# Reshaping a minibinder for translation initiation factor 5

How does a small protein grip a surface that is part oil and part salt? That was the problem posed by this site on eukaryotic translation initiation factor 5, where tyrosines and phenylalanines lie alongside lysines and glutamates. Burying an aromatic ring generally pays, while burying a charge without a partner costs, and a binder has to negotiate both.

Here is the target: MSVNVNRSVSDQSYHYKMPRLIAKVEGKGNEIKTGIVNMVDIAKALNEPPTYPTKYFGCELGAQNQFDVKNDCYIVNGSHEANKLQDMLDGFIKNFFSLS

And here is the starting binder, 77 residues long: ESELERLLRRIRSFIERRLRENGIRISERRIDEIMRYVRRRIERALRKGKDAVIIKFPVEDDKSGKPLPINLFIFLD

Co-folded model of the target and the binder:
């Protein structure tokens, strides 16, 4: 699903906000996958690697991850709605830690 | 101080802040018990070569029993 609404665009230059998560569901049956096509932009707003929120999604959903670095896509197996992933991302932001 | 000790101190501070913000009062002993549990989970994940661990548990107020869910997403790489 492509998000055409830029609800916070007018505020981005003053208070940078995380861009809205864009998810694209592809494939069929047991090969269905959800790519987060703007995860690189989300990760820039977080100042974290884009793999971290993707791994979190996989852990929370019980799904495997794939990283398609050439296309800047970060993939979670299965069909997942962008709004659900966005809600989960908000929870990730509040509760994440790294060793280094 | 090791990286693990620095991480555990940050996690402890986060938990204490979450408890204060939500009016949850627990004894220092219970916080120590929580931190021993969190350390054990992280150490187990490190021994298994995991690059992340998710730890979820409720903390209940000592008197009222009011619960607060704590969710920790810890990256080890």
């Amino acid at each position: 699903m492509s998000v055409n609404v830029n609800r916070s665009v007018s505020d981005q230059s003053y208070h940078y906000k995380m861009p809205r998560l864009i998810a694209k569901v592809e494939g069929k049956g047991n090969e269905i996958k959800t790519g987060i096509v703007n995860m690189v932009d989300i990760a820039k707003a977080l100042n974290e690697p884009p793999t971290y929120p993707t791994k979190y999604f996989g852990c929370e959903l019980g799904a495997q991850n794939q990283f398609d670095v050439k296309n800047d896509c970060y993939i979670v197996n299965g069909s997942h709605e962008a709004n659900k992933l966005q809600d989960m991302l908000d929870g990730f932001i509040k509760n994440f830690f790294s060793l280094s | 101080e090791s990286e693990l000790e620095r991480l555990l101190r940050r996690i402890r501070s986060f938990i204490e802040r979450r408890l204060r913000e939500n009016g949850i009062r627990i004894s220092e002993r219970r916080i120590d018990e929580i931190m021993r549990y969190v350390r054990r989970r992280i150490e187990r994940a490190l021994r298994k070569g995991k690059d992340a661990v998710i730890i979820k548990f409720p903390v209940e107020d000592d008197k009222s029993g009011k619960p607060l869910p704590i969710n920790l997403f810890i990256f080890l790489d």

Every structure and binding effect we will discuss was predicted by computer, and none was measured. A script chose the swaps, and each mutant was compared with the parent, meaning the best design up to that point. Swaps always refer to the binder. At the outset, the model could not place the binder on the target with any confidence.

## p.Phe75Leu

The predicted effect of p.Phe75Leu on binding was essentially null. In the binder's second strand, an aromatic ring gave way to a smaller hydrophobic side chain. Neither version docked convincingly, so we had no dependable contacts to compare, and the parent stayed.

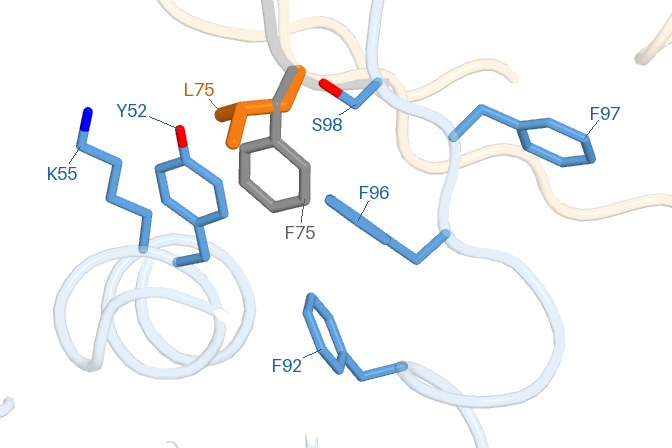
Here p.Phe75Leu appears near target Tyr52, Phe92 and Phe96, with the old side chain gray, the new one orange and target residues blue. Only one of the repeated predictions is pictured each time, with dashes for its possible hydrogen bonds; a bond that most other predictions lack is treated as absent in the text.

## p.Lys56Arg

Set against the parent, p.Lys56Arg was predicted to be a roughly equivalent binder. This first-strand swap preserved a long side chain and a positive charge. The docking remained uncertain, and lysine was retained.

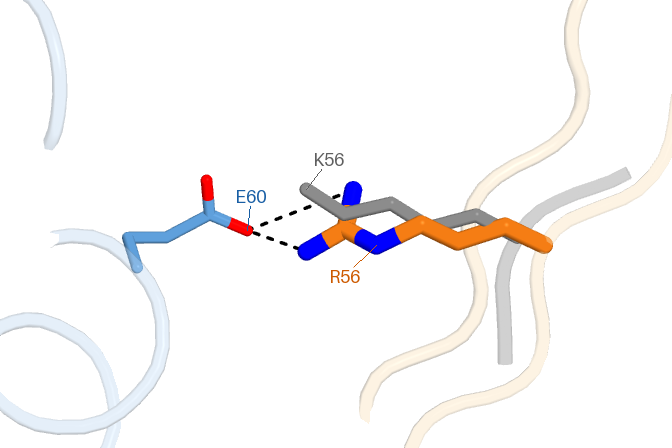
The p.Lys56Arg swap is shown with target Glu60.

## p.Glu3Asp

With p.Glu3Asp, the binder was expected to engage the target much as before. An acid in the first helix became one carbon shorter, no reliable binding mode emerged, and the swap was dropped.

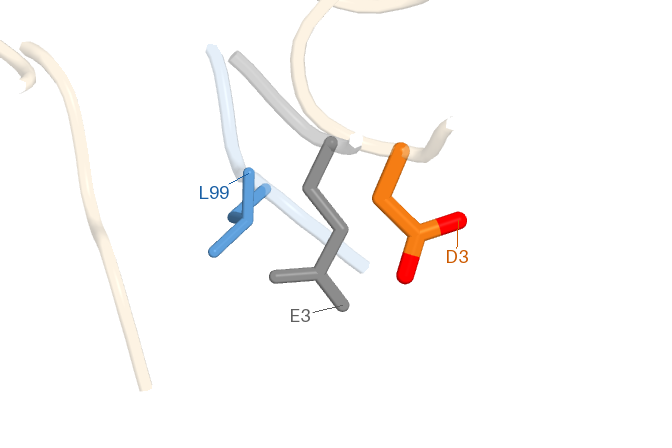
The p.Glu3Asp swap is drawn beside target Leu99.

## p.Ile74Val

For p.Ile74Val, predicted affinity stayed about level. Both residues are beta-branched and comfortable in a strand, so this was a mild change to the second strand. The binder's placement was still unresolved, and we kept the parent.

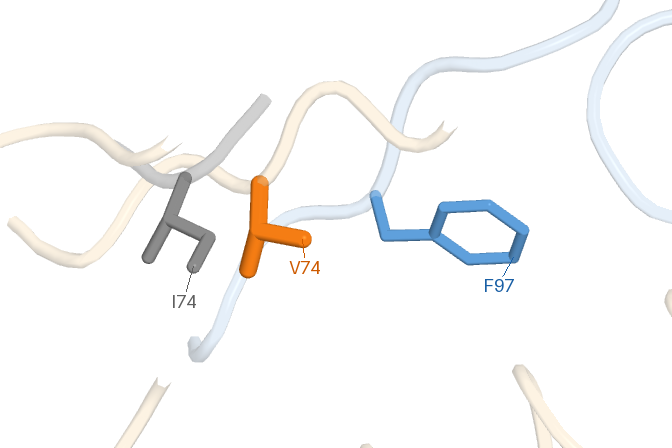
This view shows p.Ile74Val and target Phe97.

## p.Asp51Glu

It seemed that p.Asp51Glu left modelled affinity about where it was. A loop acid gained some reach without changing its charge, but the complex remained too uncertain to assign it a partner. Aspartate stayed.

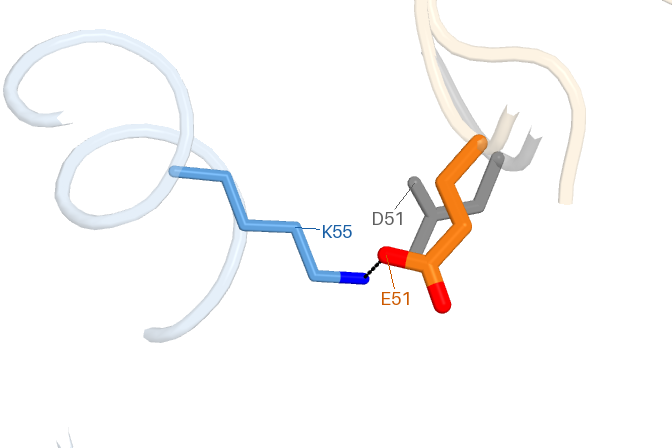
The p.Asp51Glu swap appears with target Lys55.

## p.Phe75Lys + p.Asp77Asn

With p.Phe75Lys + p.Asp77Asn, binding was expected to stay roughly level with the parent. The pair added a positive charge to the second strand and removed a negative one from the tail. No trustworthy arrangement resulted, and neither swap was carried forward from this mutant.

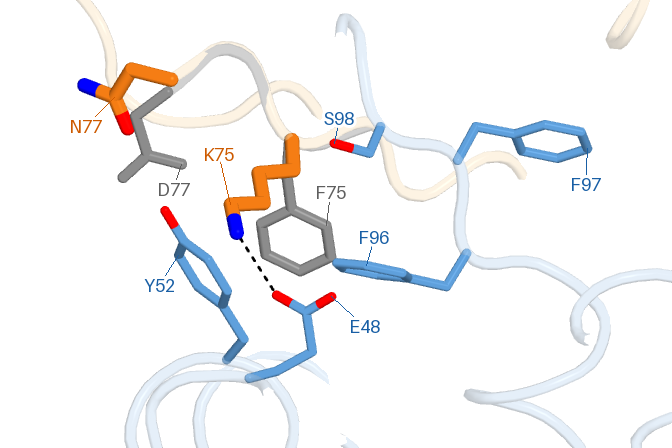
The old binder is overlaid on the new pose to show p.Phe75Lys + p.Asp77Asn with target Glu48, Tyr52 and Phe96.

## p.Phe14Thr + p.Phe73Tyr

The computed effect of p.Phe14Thr + p.Phe73Tyr on binding was close to null. The first helix lost a ring, and a ring in the second strand gained a hydroxyl. With docking still unsettled, we learned little about either position, and the parent stood.

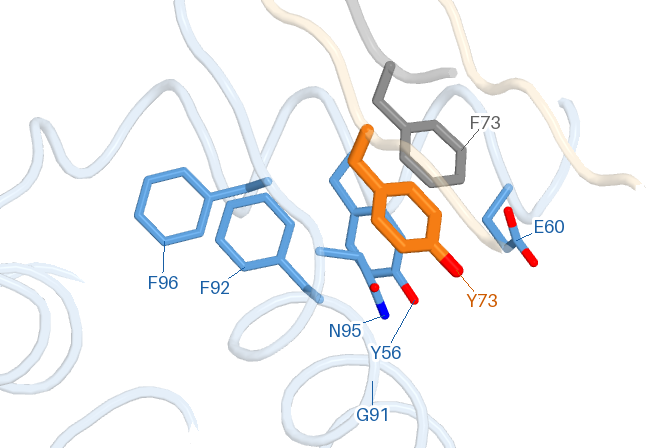
The p.Phe73Tyr swap is shown among target Tyr56, Glu60, Phe92 and Phe96.

## p.Lys56Ala

Compared with the parent, p.Lys56Ala was a weaker predicted binder, and it was discarded. There were no reliable contacts to explain why. Since arginine had been tolerated, length or positive charge may have mattered at this strand position.

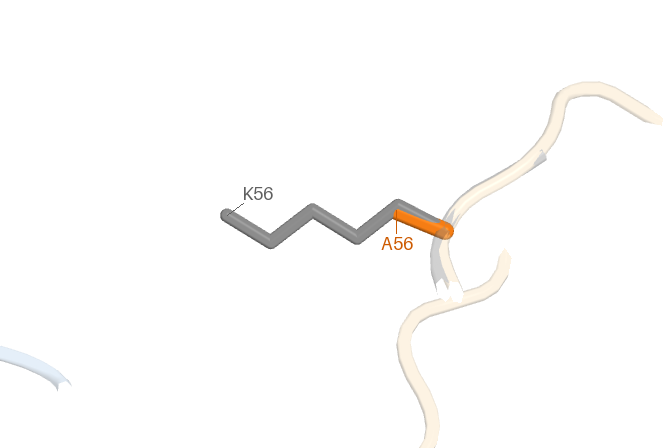
The old binder is overlaid on the new pose for p.Lys56Ala, with no target residue near enough to draw.

## p.Leu76Asp

Carrying p.Leu76Asp, the binder was predicted to bind about as before. Trading a hydrophobic residue for an acid in the tail is chemically drastic, but perhaps there was little established interface to disturb. The pose remained doubtful, and leucine stayed.

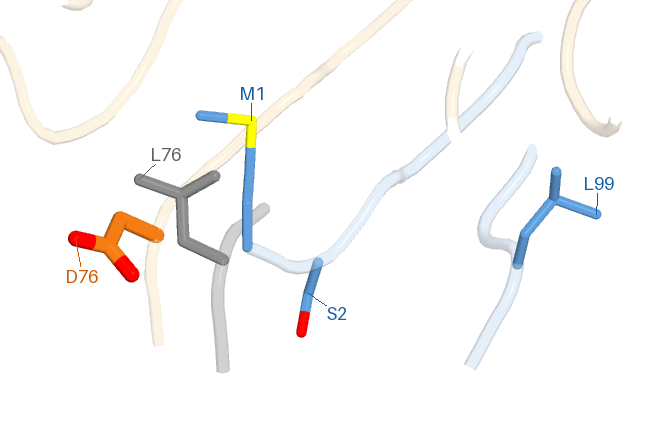
The p.Leu76Asp swap appears with target Met1, Ser2 and Leu99.

## p.Glu3Met

For p.Glu3Met, computed affinity held roughly steady. A flexible, nonpolar side chain in the first helix settled the docking no better than the acid had. We continued with the starting sequence.

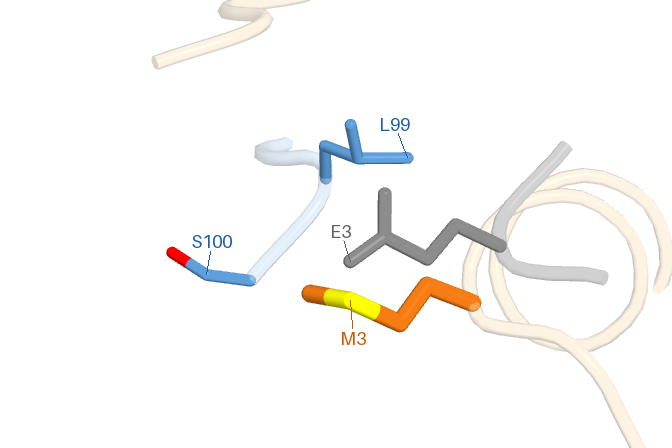
The p.Glu3Met swap is drawn with target Leu99 and Ser100.

## p.Ala52Phe

It appeared that p.Ala52Phe left predicted affinity higher, and this mutant became the parent. We now had a pose we could interpret. In place of alanine's methyl group, a ring projected from the first strand and rested against Lys55 and Cys59 on a target helix.

Why might a ring suit a lysine? Most of a lysine side chain is hydrocarbon, and cysteine is fairly hydrophobic too. The added bulk plausibly gave the binder a foothold that alanine was too short to reach.

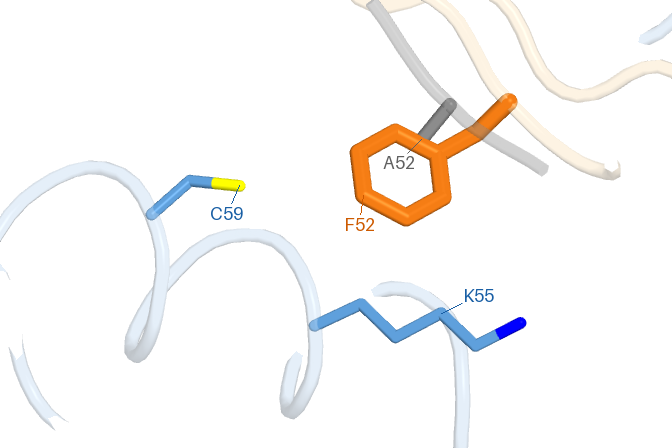
The p.Ala52Phe swap is shown with target Lys55 and Cys59.

## p.Ile11Leu + p.Phe75Lys

With p.Ile11Leu + p.Phe75Lys, binding was expected to increase over the parent, and both swaps were carried forward. In the first helix, Leu11 touched target Phe97 just as isoleucine had. Binder Phe75 had lain against target Tyr52, Phe92 and Ser98. Lysine exchanged Phe92 for Phe96, kept the backbone hydrogen bonds to target Phe97 and Leu99, and added a salt bridge to target Glu48.

Elsewhere, binder Phe52 moved from target Lys55 and Cys59 to Tyr52 and Phe96. Binder Glu3 reached target Ser100, while binder Phe14 left target Asn95.

Lysine seemed well matched here, with its stem against the rings and its tip at an acid. But the two swaps came together, so we cannot divide the credit. Recall, too, that Lys75 had brought no gain alongside Asn77 in the poorly docked starting design.

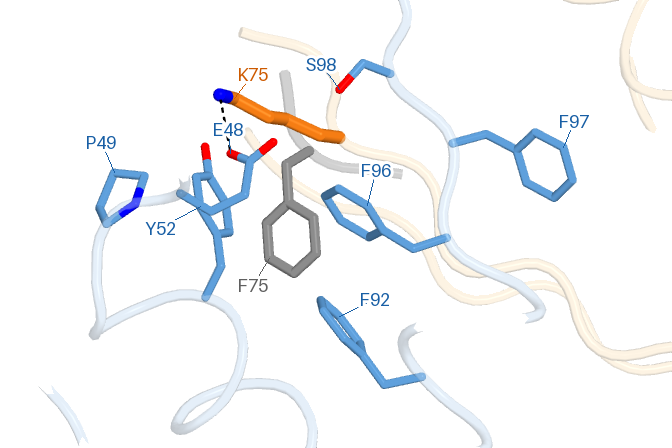
The p.Phe75Lys swap appears among target Glu48, Tyr52, Phe92 and Phe96.

## p.Leu11Phe

The predicted effect of p.Leu11Phe on binding was strongly unfavorable, so leucine stayed. Both side chains touched target Phe97, and the contacts alone did not explain the drop. Perhaps a rigid ring crowded a space in the first helix that had accommodated isoleucine and leucine.

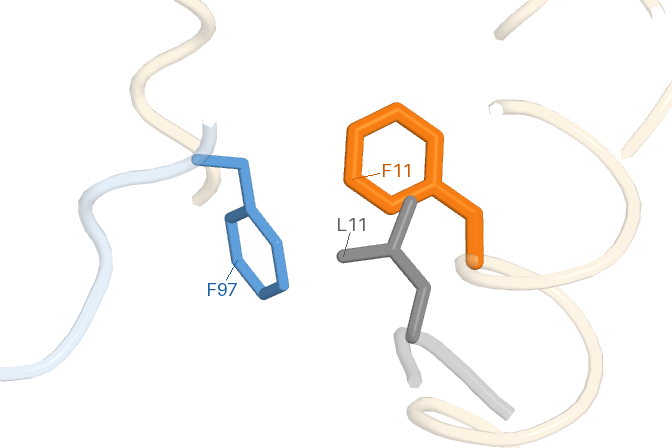
The p.Leu11Phe swap is drawn beside target Phe97.

## p.Leu4Val + p.Lys75Tyr

Set against the parent, p.Leu4Val + p.Lys75Tyr was predicted to be a weaker binder and was rejected. Position 4 only grazed target Leu99, before and after. Tyr75 preserved the packing and backbone bonds and also reached target Lys55, but the salt bridge to Glu48 disappeared.

Binder Phe52 shifted from target Tyr52 and Phe96 to Tyr56, and binder Glu3 lost target Ser100. The missing charge was a plausible cause, although valine, a poorer helix former than leucine, may have contributed.

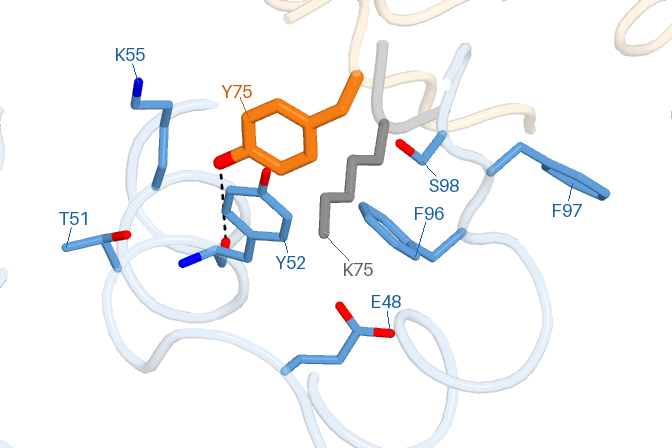
The p.Lys75Tyr swap is shown with target Glu48, Tyr52, Lys55 and Phe96.

## p.Lys56Pro

With p.Lys56Pro, the binder was predicted to bind far less readily, and the parent stood. Lys56 had formed a salt bridge with target Glu60, whereas proline made no persistent contact. Binder Asn71 picked up a hydrogen bond to Glu60, but binder Phe73 lost target Phe92.

Like alanine, proline removed the long, basic side chain. It also lacks a backbone amide hydrogen and fits badly into most strands, which may explain why this loss was so large.

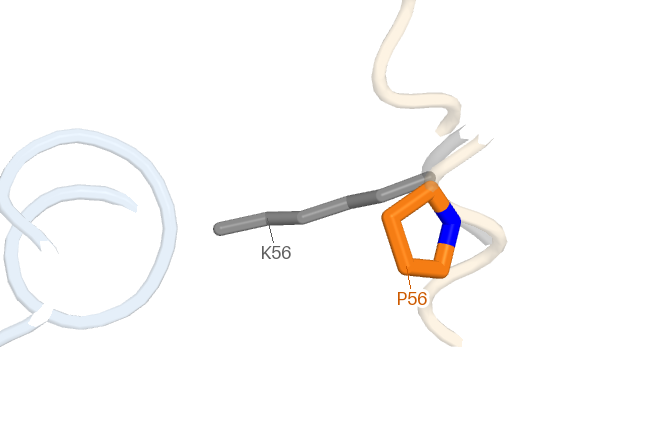
The old binder is overlaid on the new pose for p.Lys56Pro, with no target residue within drawing range.

## p.Asn71Val

For p.Asn71Val, predicted affinity rose sharply, giving us a new parent. In the second strand, asparagine had merely brushed target Asn95. Valine settled against target Tyr56 and Glu60. It favors strands and has no polar group needing a partner, so it probably both steadied the strand and suited the tyrosine ring.

Binder Leu46 gained target Leu99, binder Phe73 gained target Tyr52, and binder Phe52 traded target Phe96 for Lys55. Notice that two salt bridges vanished, from binder Asp51 to target Lys55 and from binder Lys56 to target Glu60. The new packing apparently outweighed both.

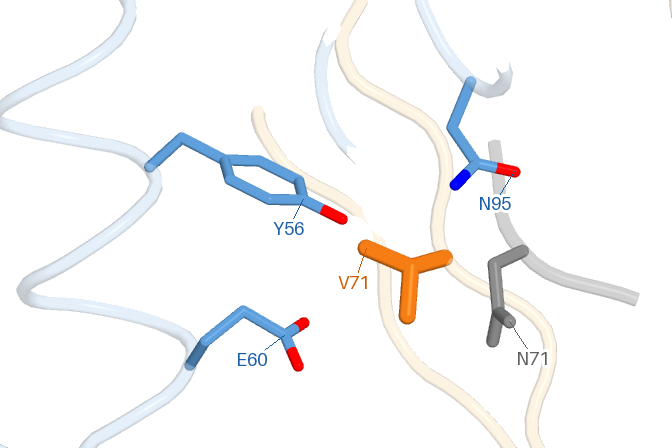
The p.Asn71Val swap appears with target Tyr56, Glu60 and Asn95.

## p.Leu46Val + p.Lys75Gln

It seemed that p.Leu46Val + p.Lys75Gln left modelled affinity much lower, and neither swap was kept. In the second helix, the shorter valine scarcely reached target Leu99, which leucine had packed against. Gln75 retained its packing and backbone bonds but replaced the Glu48 salt bridge with a hydrogen bond to target Tyr52.

Binder Glu3, Phe52 and Val71 lost target Leu99, Tyr52 and Tyr56, respectively. The bridge from binder Lys56 to target Glu60 returned without rescuing the mutant. Either swap could have been responsible.

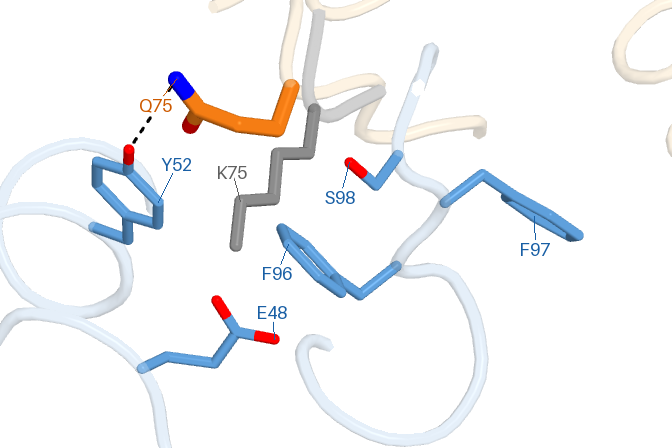
The p.Lys75Gln swap is drawn with target Glu48, Tyr52 and Phe96.

## p.Phe52Ile + p.Lys75Leu

With p.Phe52Ile + p.Lys75Leu, binding was expected to fall far below the parent's, and the pair was discarded. Ile52 still touched target Tyr52 and Lys55, though it offered less surface than a ring. Leu75 kept the packing and backbone bonds but could not pair with target Glu48.

Binder Leu46 also lost target Leu99, and binder Val71 lost target Tyr56. Once again a missing charge at position 75 accompanied a predicted decline, and once again a second swap kept us from isolating it.

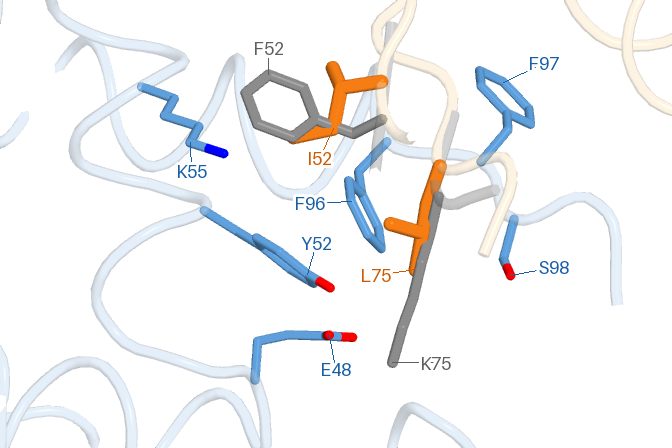
The p.Phe52Ile + p.Lys75Leu pair is shown with target Glu48, Tyr52, Lys55 and Phe96.

## The resulting design and its site

The best design overall carried p.Ile11Leu + p.Ala52Phe + p.Asn71Val + p.Phe75Lys. It was predicted to bind far better than the start, through a confidently modelled interface.

Here is its sequence: ESELERLLRRLRSFIERRLRENGIRISERRIDEIMRYVRRRIERALRKGKDFVIIKFPVEDDKSGKPLPIVLFIKLD

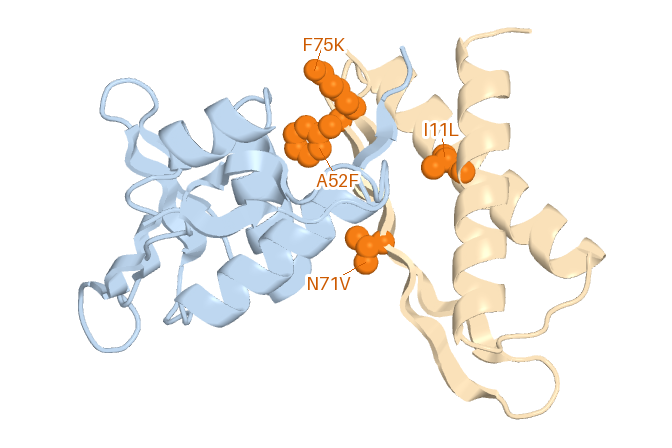
The whole final complex shows the target in pale blue, the binder in pale orange and the changed side chains as orange spheres.

So what did this target want? The predictions favored a binder strand paired with the target's backbone, with binder Phe73 hydrogen-bonding to target Asn95 and Phe97, and binder Lys75 to Phe97 and Leu99. The Phe73 ring nestled among target Tyr52, Tyr56, Phe92 and Phe96.

Against the target's helical surface, the clearest preferences were a ring at binder position 52 and a small, branched hydrophobe at 71. Binder Ile54 and Lys56 added packing on target Cys59. At position 75, the predictions leaned toward a long, positive side chain reaching target Glu48, although that evidence always involved paired swaps.

The binder's helices covered the target's tail, with Leu11 and Phe14 on target Phe97, and Glu3, Leu7 and Leu46 on target Leu99. Binder Arg10 hydrogen-bonded to the backbone of target Ser98, and binder Asp77 to target Ser100.

The predictions argued against phenylalanine at binder position 11 and alanine or proline at 56, and, less directly, against shortening Leu46 or neutralizing Lys75. Overall, they favored well-fitted hydrophobic packing around the paired strand, even when it came at the expense of some salt bridges.